The target is a cupredoxin domain-containing protein from Methylovulum, and the sequence used here may be a single domain of it. The binding site consists mostly of loops, with a short stretch of strand, and mixes exposed hydrophobic side chains with charges of both signs.

Target sequence: MNAYWKKCLLCLLLLTPLAATANAGPPVIVIKASKFLFQPSKIELKKGQTVILEFTSSDRMHGFSLPDFAVRADIEPGKPMRVSFTPDKAGSFAFRCDIFCGDGHEEMAGEIIVRDEG

The starting design was a 94-residue minibinder: GEEEEEALELKKDLESFKKEFTKHMARNRKKLERYEKKAKDGGDKEAEEKAKKYKDYYKRQKRSFKKYKKEYKYYKKQNPDLSSEDDDFLDLDD

A model of the two together, with the target as the first chain:
């Protein structure tokens, strides 16, 4: 057997493209709801990047409303809830609780900041 | 013990929430009625949009209240000395 066989084997190894696919799904952002706040209450996102919002409650039922992207969820204690979306516009967008959770409900809000990578 | 203390805290929380919810729903019903009248009388687009927002919010609270109502009925069954008159004010229209 001569050097051509060794060179052919090496060429075959070099011809296999390494499919370095990122198998990690969209980033998951955990948001904890309690009376009367979201944690975190300020979230930075990138325009065009799909994210998963995972909601939990430590006390009673709450709501999450982000109307500028038509995103909402019911947040039940003991039942984590996931919603995915892709922000399609840059800016600062308010979110708030939209299920009455007691006196203090109207102050239960936060902000999503969507940055354009420009 | 601790089980008795937890049961007392749950009782206070459910009774307090019932009072707060009732007042909140009464205020929202008044706001809804006010903006519906203003929209009807003047064709005010802003009043029409607010009426729609309050109506959607009111409907959402009615749906979420079904969970509270289930918990309250279970609590009442465990504590038979509670007045049943409180159930009448919880009958919200669909």
């Amino acid at each position: 057997m001569n050097a051509y066989w060794k060179k052919c084997l090496l060429c075959l190894l070099l011809l296999t493209p390494l499919a370095a696919t990122a198998n990690a799904g969209p980033p998951v952002i955990v948001i904890k709801a309690s009376k009367f706040l979201f944690q975190p209450s300020k979230i930075e996102l990138k325009k065009g990047q799909t994210v998963i919002l995972e909601f939990t409650s430590s006390d009673r039922m709450h709501g999450f409303s982000l109307p500028d992207f038509a995103v909402r969820a019911d947040i039940e204690p003991g039942k984590p809830m996931r919603v995915s979306f892709t922000p399609d516009k840059a800016g600062s967008f308010a979110f708030r609780c939209d299920i009455f959770c007691g006196d203090g409900h109207e102050e239960m809000a936060g902000e999503i900041i969507v940055r354009d990578e420009g | 013990g601790e089980e008795e203390e937890e049961a007392l805290e749950l009782k206070k929380d459910l009774e307090s929430f019932k009072k707060e919810f009732t007042k909140h729903m009464a205020r929202n019903r008044k706001k809804l009625e006010r903006y519906e009248k203003k929209a009807k009388d003047g064709g005010d687009k802003e009043a029409e949009e607010k009426a729609k927002k309050y109506k959607d919010y009111y409907k959402r609270q009615k749906r979420s209240f079904k969970k509270y109502k289930k918990e309250y009925k279970y609590y009442k069954k465990q504590n038979p000395d509670l007045s049943s008159e409180d159930d009448d004010f919880l009958d919200l229209d669909d």

On the binder's first helix, Phe17, Glu20, Phe21 and His24 gathered around target Phe100, while Asp13 formed a salt bridge with target Arg60. On its second helix, Tyr57, Arg60 and Gln61 met the target loop containing Asp98, and Lys67 paired with target Glu76. Both chains have an Arg60.

All structures and outcomes here came from a structure prediction model, and none was tested experimentally. Each round mutated the best design so far, called the parent, and was compared with it.

Round 1 made R60N, and predicted affinity decreased. The binder's arginine had packed against target Asp98 and Ile99 and formed a salt bridge with Asp98, though it lay near the like charge of target Arg72. The shorter, neutral asparagine only grazed all three. Losing reach and charge probably cost more than easing the repulsion gained.

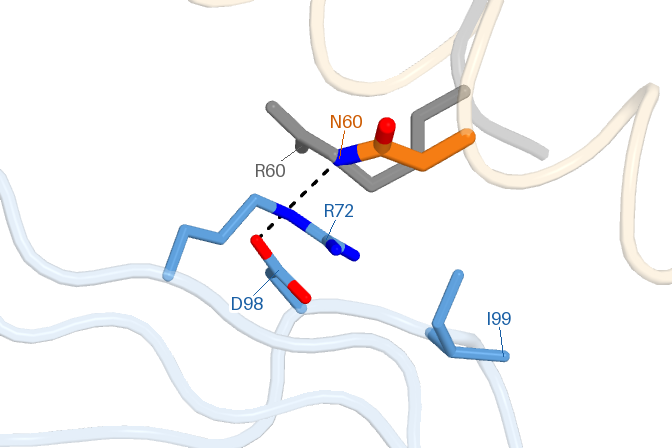
R60N beside target Arg72, Asp98 and Ile99, with the old side chain gray, the new one orange and target residues blue. Throughout, dashed lines are the polar contacts of just the one model drawn; the text counts only contacts that most of the models share.

Round 2 tried E20D/Y57W/Q61D, which was computed to be strongly unfavorable. Binder Glu20 had hydrogen bonded to the backbone of target Asp103, Tyr57 to target His105, and Gln61 to the backbone of target Asp98 and Phe100. The model could not place the variant reliably, so there were no new contacts to interpret.

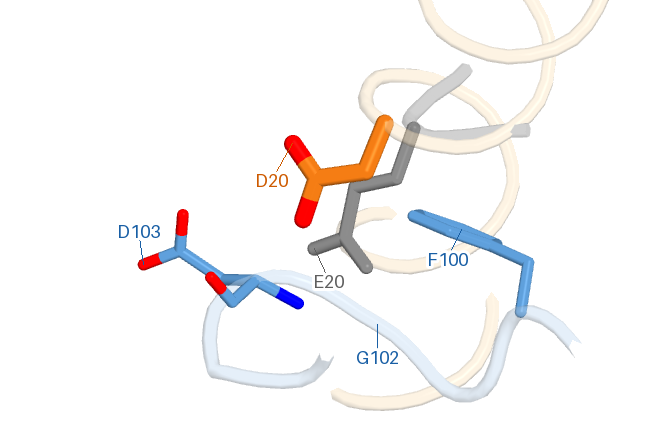
E20D with target Phe100, Gly102 and Asp103.

With E20D/F21L/R60K in round 3, the design became far less likely to bind, by the model. These mutations shortened two side chains resting on target Phe100 and replaced the partner of target Asp98. Each looks conservative, yet together they left no dependable binding pose, and their effects could not be separated.

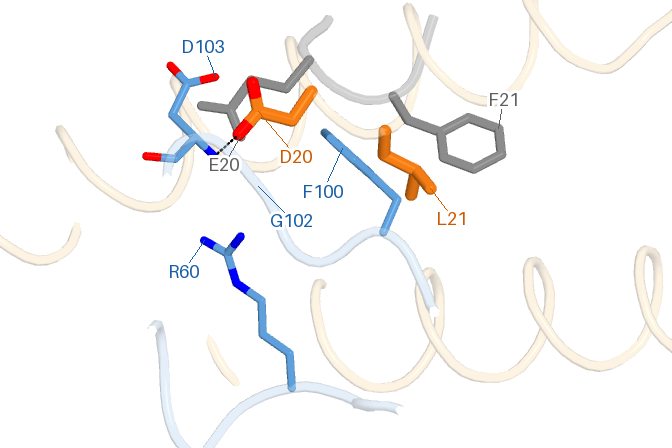
E20D and F21L with target Arg60, Phe100, Gly102 and Asp103.

Round 4 introduced E20Q/Y57F/Q61M, and the predicted effect was strongly negative. Phenylalanine lacks tyrosine's hydroxyl and methionine lacks glutamine's amide, so the hydrogen bonds of those side chains to the target could not survive. That may have contributed, but the pose was again too uncertain to tell.

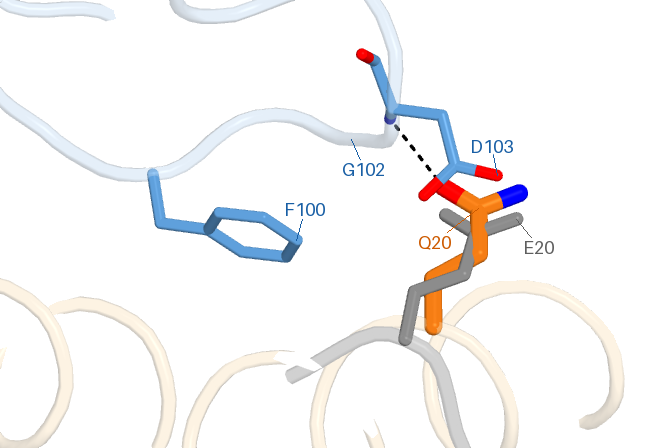
E20Q with target Phe100, Gly102 and Asp103.

Round 5 made K67H, and predicted affinity increased. Lysine had offered a salt bridge to target Glu76, whereas histidine hydrogen bonded to Glu76 and also packed against target Met61 and Pro77. A compact ring with polar nitrogens seems suited to this mixed surface. The pose shifted too. Binder Ser16 gained a hydrogen bond to target Asp103, and binder Arg63 reached target Met61 and Glu76. Binder Glu20 drew away from the like charge of Asp103, and Tyr57 stopped packing on target Asp98. This variant became the parent.

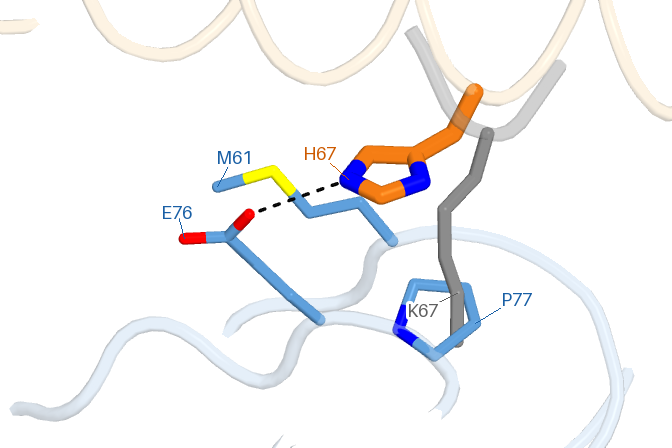
K67H with target Met61, Glu76 and Pro77, the old binder superimposed on the new pose.

In round 6, F21L/R63K/K73D was computed to be favorable. Leucine still packed on target Phe100, so that contact did not require an aromatic ring at position 21. Lysine at 63 kept arginine's salt bridges to target Asp74 and Glu76 and its contact with Met61, and added packing against Glu76. Position 73 had no steady contact before or after. No single mutation could be credited, and all three were carried into the new parent.

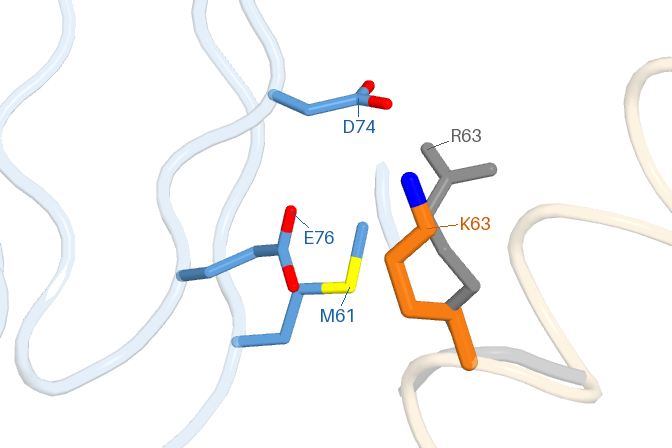
R63K with target Met61, Asp74 and Glu76.

Round 7 tested Q78N, which was predicted to be harmless, with no real gain. Neither amide made lasting contact with the target from this position on the second helix, consistent with the lack of change. The parent kept Gln78.

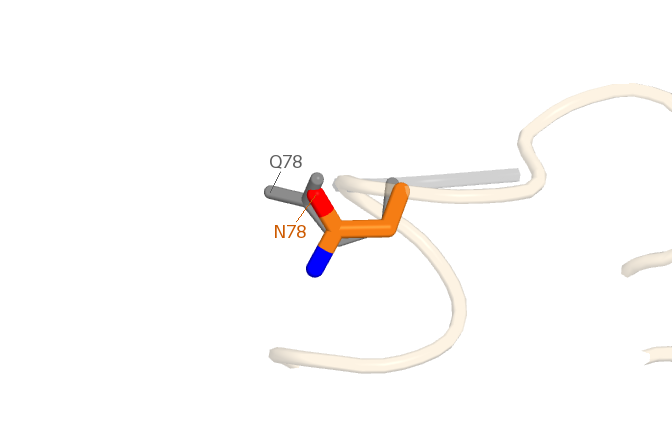
Q78N, with no target residue near enough to be drawn.

Round 8 made H67R, and predicted affinity decreased sharply. Arginine formed a salt bridge with target Glu76 and a hydrogen bond to the backbone of Pro77, but lost histidine's packing on Pro77. Elsewhere, binder Ser16 lost its bond to target Asp103, and binder Arg60 lost the salt bridge it made with target Asp74 in this parent. An attractive local charge pair apparently could not make up for a poorer overall fit.

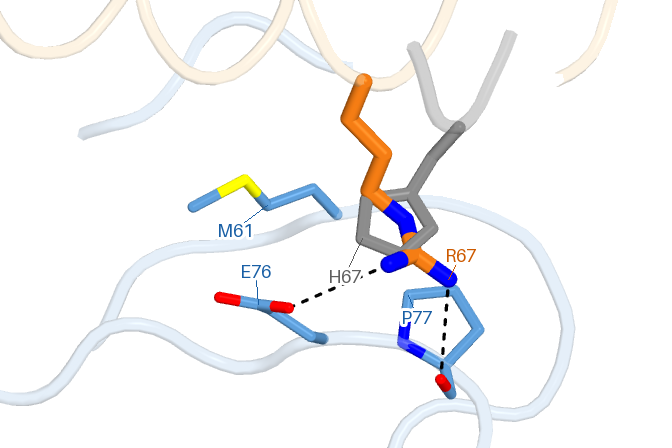
H67R with target Met61, Glu76 and Pro77.

F17L/L21I/K63D, in round 9, was predicted to be very harmful. Binder Phe17 had spanned target Arg60, Phe100 and Cys101, while leucine reached only Phe100. Isoleucine at 21 lost steady contact with the target. Aspartate at 63 gave up the salt bridges to target Asp74 and Glu76, as expected for an acid facing acids. The pose shifted and binder His24 left Phe100, so both helices had lost contacts.

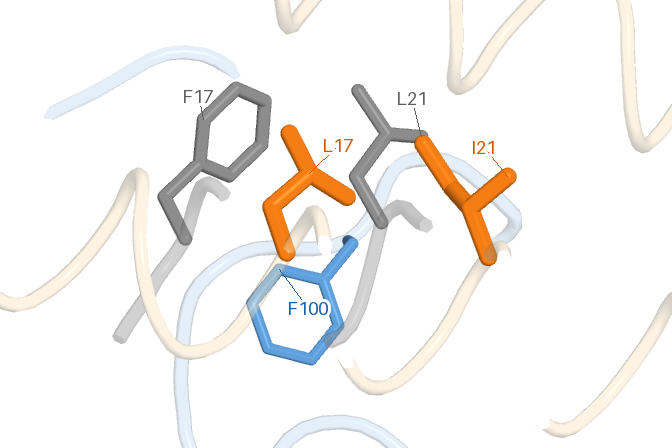
F17L and L21I with target Phe100, the old binder superimposed on the new pose.

For E71R in round 10, the predicted effect was large and negative. The binder's glutamate had formed salt bridges with target Lys35 and Arg60, while arginine merely brushed target Pro77. The binder's links from Ser16 to target Asp103 and from Arg60 to target Asp74 also disappeared. This basic patch of the target most likely needs an acidic partner.

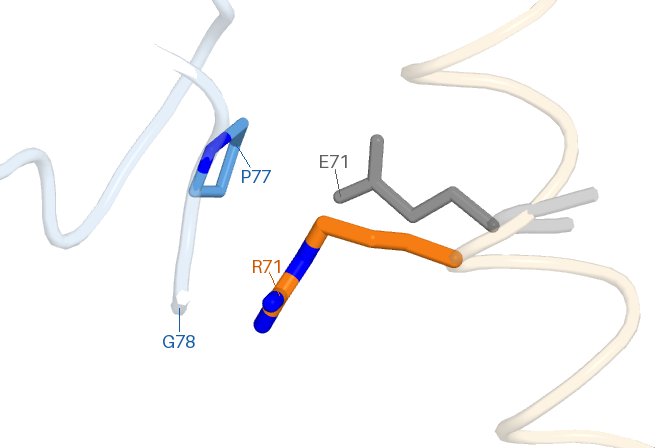
E71R with target Pro77 and Gly78, the old binder superimposed on the new pose.

Round 11 tried L14G, and the model judged the design much less likely to bind. Leucine had only skimmed target Arg60, and glycine made no steady contact, which hardly explains so large a drop. Glycine may have loosened the helix or its packing within the binder. Consistent with an indirect effect, binder His67 lost its hydrogen bond to target Glu76 and binder Arg60 switched from target Asp74 to Asp98.

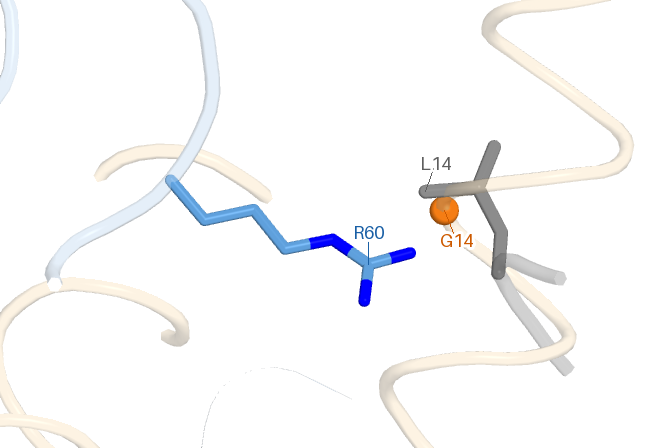
L14G with target Arg60.

Round 12 combined D13E/R34K/S64G and was computed to be unfavorable. Binder Asp13 had paired with target Lys35 and Arg60, but the longer glutamate held neither despite carrying the same charge. Glycine at 64 reduced serine's packing on target Met61 to a glancing contact. Position 34 stayed out of the interface. Either loss could have contributed.

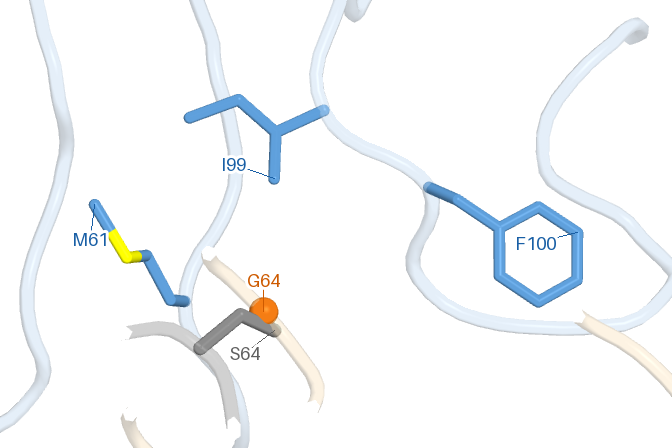
S64G with target Met61, Ile99 and Phe100.

Round 13 made H67M, and predicted affinity fell steeply. Methionine still packed on target Met61, Glu76 and Pro77, but could not replace histidine's hydrogen bond to Glu76. Binder Ser16 and Arg60 also lost their links to target Asp103 and Asp74. Taken with lysine and arginine, this suggests that position 67 needs both the packing and the polar bond.

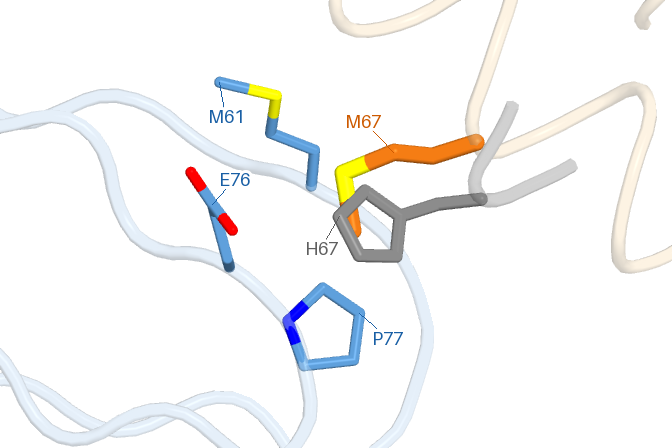
H67M with target Met61, Glu76 and Pro77.

L14K followed in round 14 and was predicted to be harmful. Lysine lost leucine's faint contact with target Arg60, and binder Arg60 again traded target Asp74 for Asp98, also losing its packing on Ile99. Since lysine suits helices well, flexibility alone is an unlikely explanation for both results at position 14. Leucine's hydrophobic bulk may help hold the interface in shape.

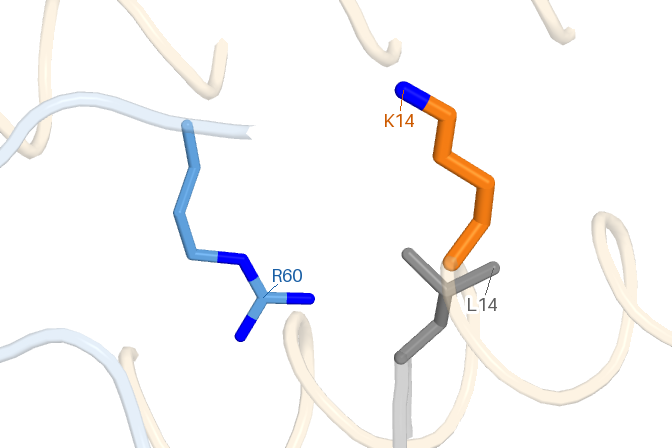
L14K with target Arg60.

In round 15, Y57K/S64G/H67M proved strongly unfavorable in the computation. Binder Tyr57 had only a light touch on the target's Asp98 loop by now, and lysine had no steady contact. Gly64 scarcely reached target Met61, while Met67 lacked both the hydrogen bond to target Glu76 and the packing on Pro77. H67M alone had already caused a large drop, so little could be inferred about the other two.

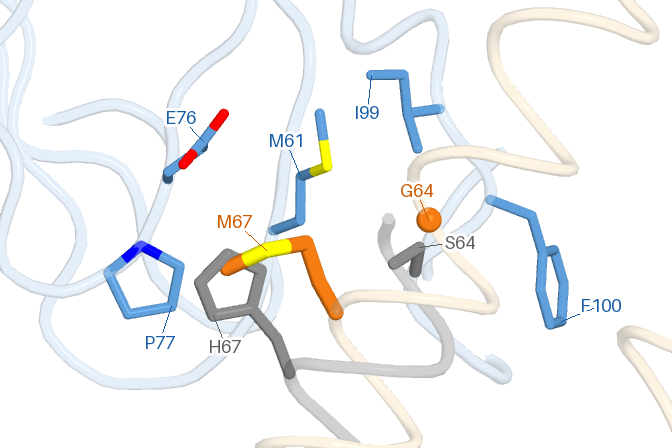
H67M and S64G with target Met61, Glu76, Pro77, Ile99 and Phe100.

Round 16 tested L21M, and the predicted effect was negative. Leucine had packed against target Phe100, whereas methionine only grazed it, and binder His67 lost its packing on target Glu76. Isoleucine had also missed Phe100, albeit alongside other mutations, so shape probably matters here as well as hydrophobicity.

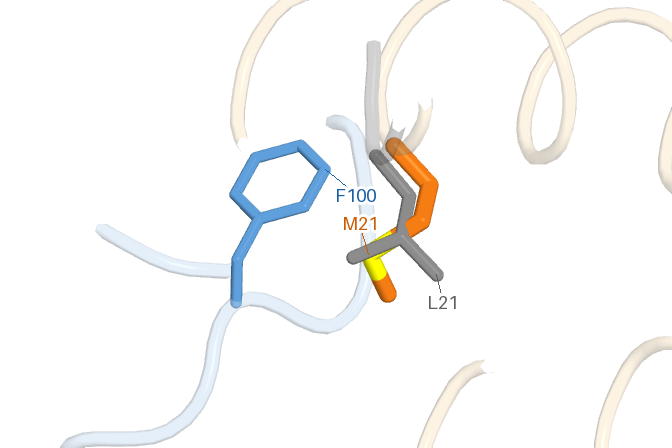
L21M with target Phe100.

Round 17 brought D13S/Y57D/H67M, and predicted affinity decreased greatly. Neutral serine at 13 could not keep the salt bridges to target Lys35 and Arg60, and aspartate at 57 made no steady contact. Met67 again packed without hydrogen bonding to target Glu76, and that mutation alone could account for a large loss.

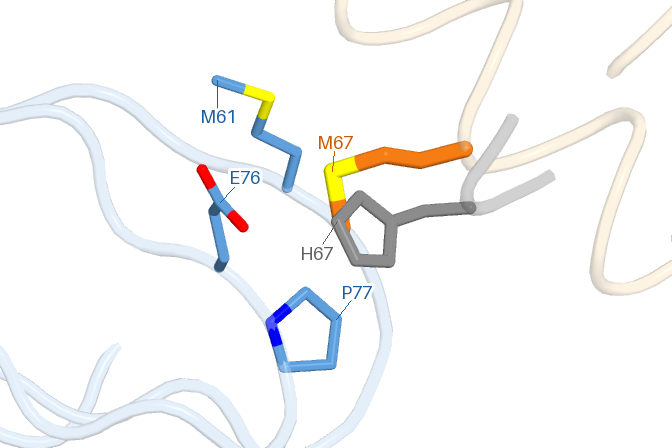
H67M with target Met61, Glu76 and Pro77.

With D13E/F17V/H67R in round 18, binding became far less likely, by the model. The mutations altered the binder's partner for target Lys35 and Arg60, removed the ring against target Phe100 and Cys101, and repeated the arginine of round 8. No trustworthy pose emerged to show what the new side chains did.

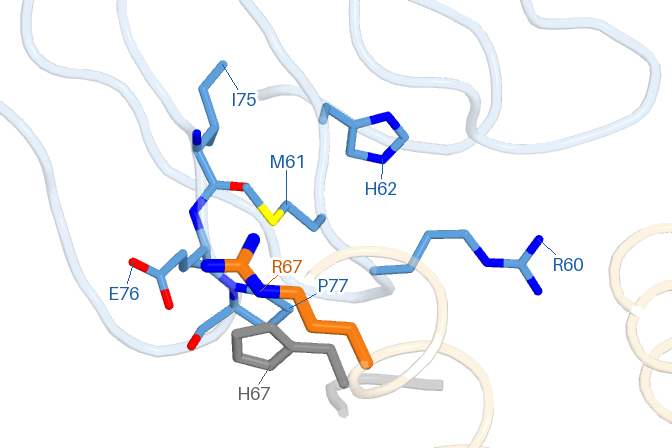
H67R with target Arg60, Met61, His62, Ile75, Glu76 and Pro77, the variant superimposed on the earlier design's pose.

Round 19 made R60Y, which was predicted to be very harmful. Tyrosine packed on target Arg72, Asp98 and Ile99 and removed the repulsion with Arg72, but gave up the salt bridge to target Asp74. The pose shifted, and binder Lys63 and Ser16 lost their bonds to target Glu76 and Asp103. As with asparagine, a neutral side chain seemed unable to stand in for arginine.

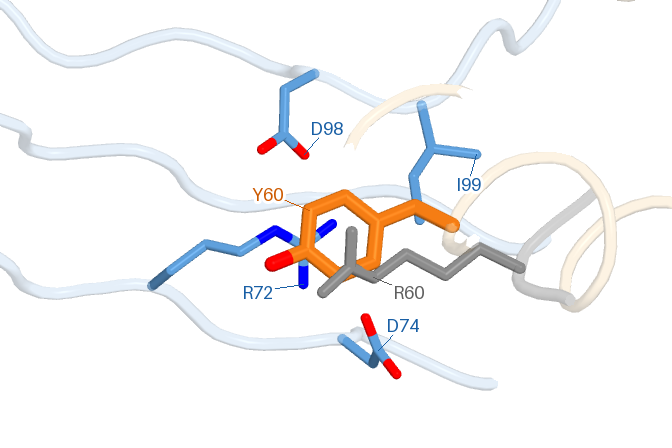
R60Y with target Arg72, Asp74, Asp98 and Ile99.

The best design overall came from round 6 and carried F21L/R63K/K67H/K73D. It was predicted to bind far better than the starting design, and the model was confident in its interface.

Final sequence: GEEEEEALELKKDLESFKKELTKHMARNRKKLERYEKKAKDGGDKEAEEKAKKYKDYYKRQKKSFKHYKKEYDYYKKQNPDLSSEDDDFLDLDD

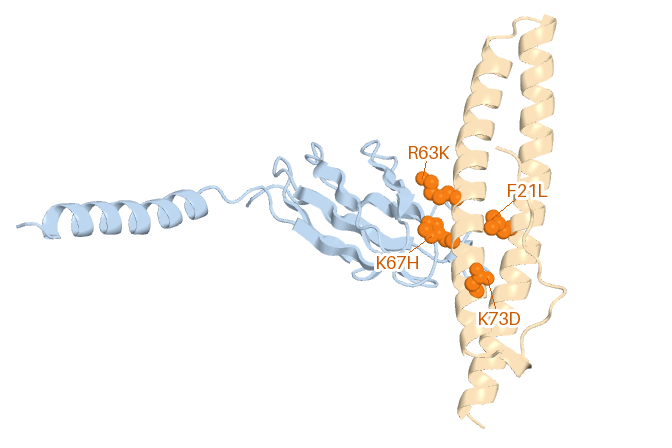
The final complex, with the target pale blue, the binder pale orange and side chains that differ from the start shown as orange spheres.

For this target, the predictions favor a binder that surrounds the exposed Phe100 and matches the charged patches nearby. On the binder's first helix, that means a large ring at 17 and leucine at 21, flanked by Glu20 and His24, with Ser16 hydrogen bonding to target Asp103 and Leu14 kept as a likely support. On the second helix, histidine is preferred at 67, where it packs on target Met61 and Pro77 while bonding to Glu76, and Ser64 adds contact with Met61. Positive side chains, Arg60 and Lys63, suit the target's Asp74 and Glu76, while the acidic Asp13 and Glu71 suit the target's Lys35 and Arg60. The evidence for positions 13, 17, 20, 63 and 64 comes only from combined mutations, and positions 16 and 24 were never varied.

The predictions argue against reversing those charges, putting a neutral residue at binder position 60, or placing a long, flexible side chain at 67. They also discourage methionine at 21 and glycine or lysine at 14. Many unfavorable variants lost the distant bonds to target Asp74 and Asp103, so a mutation is best judged by what it does to the whole interface.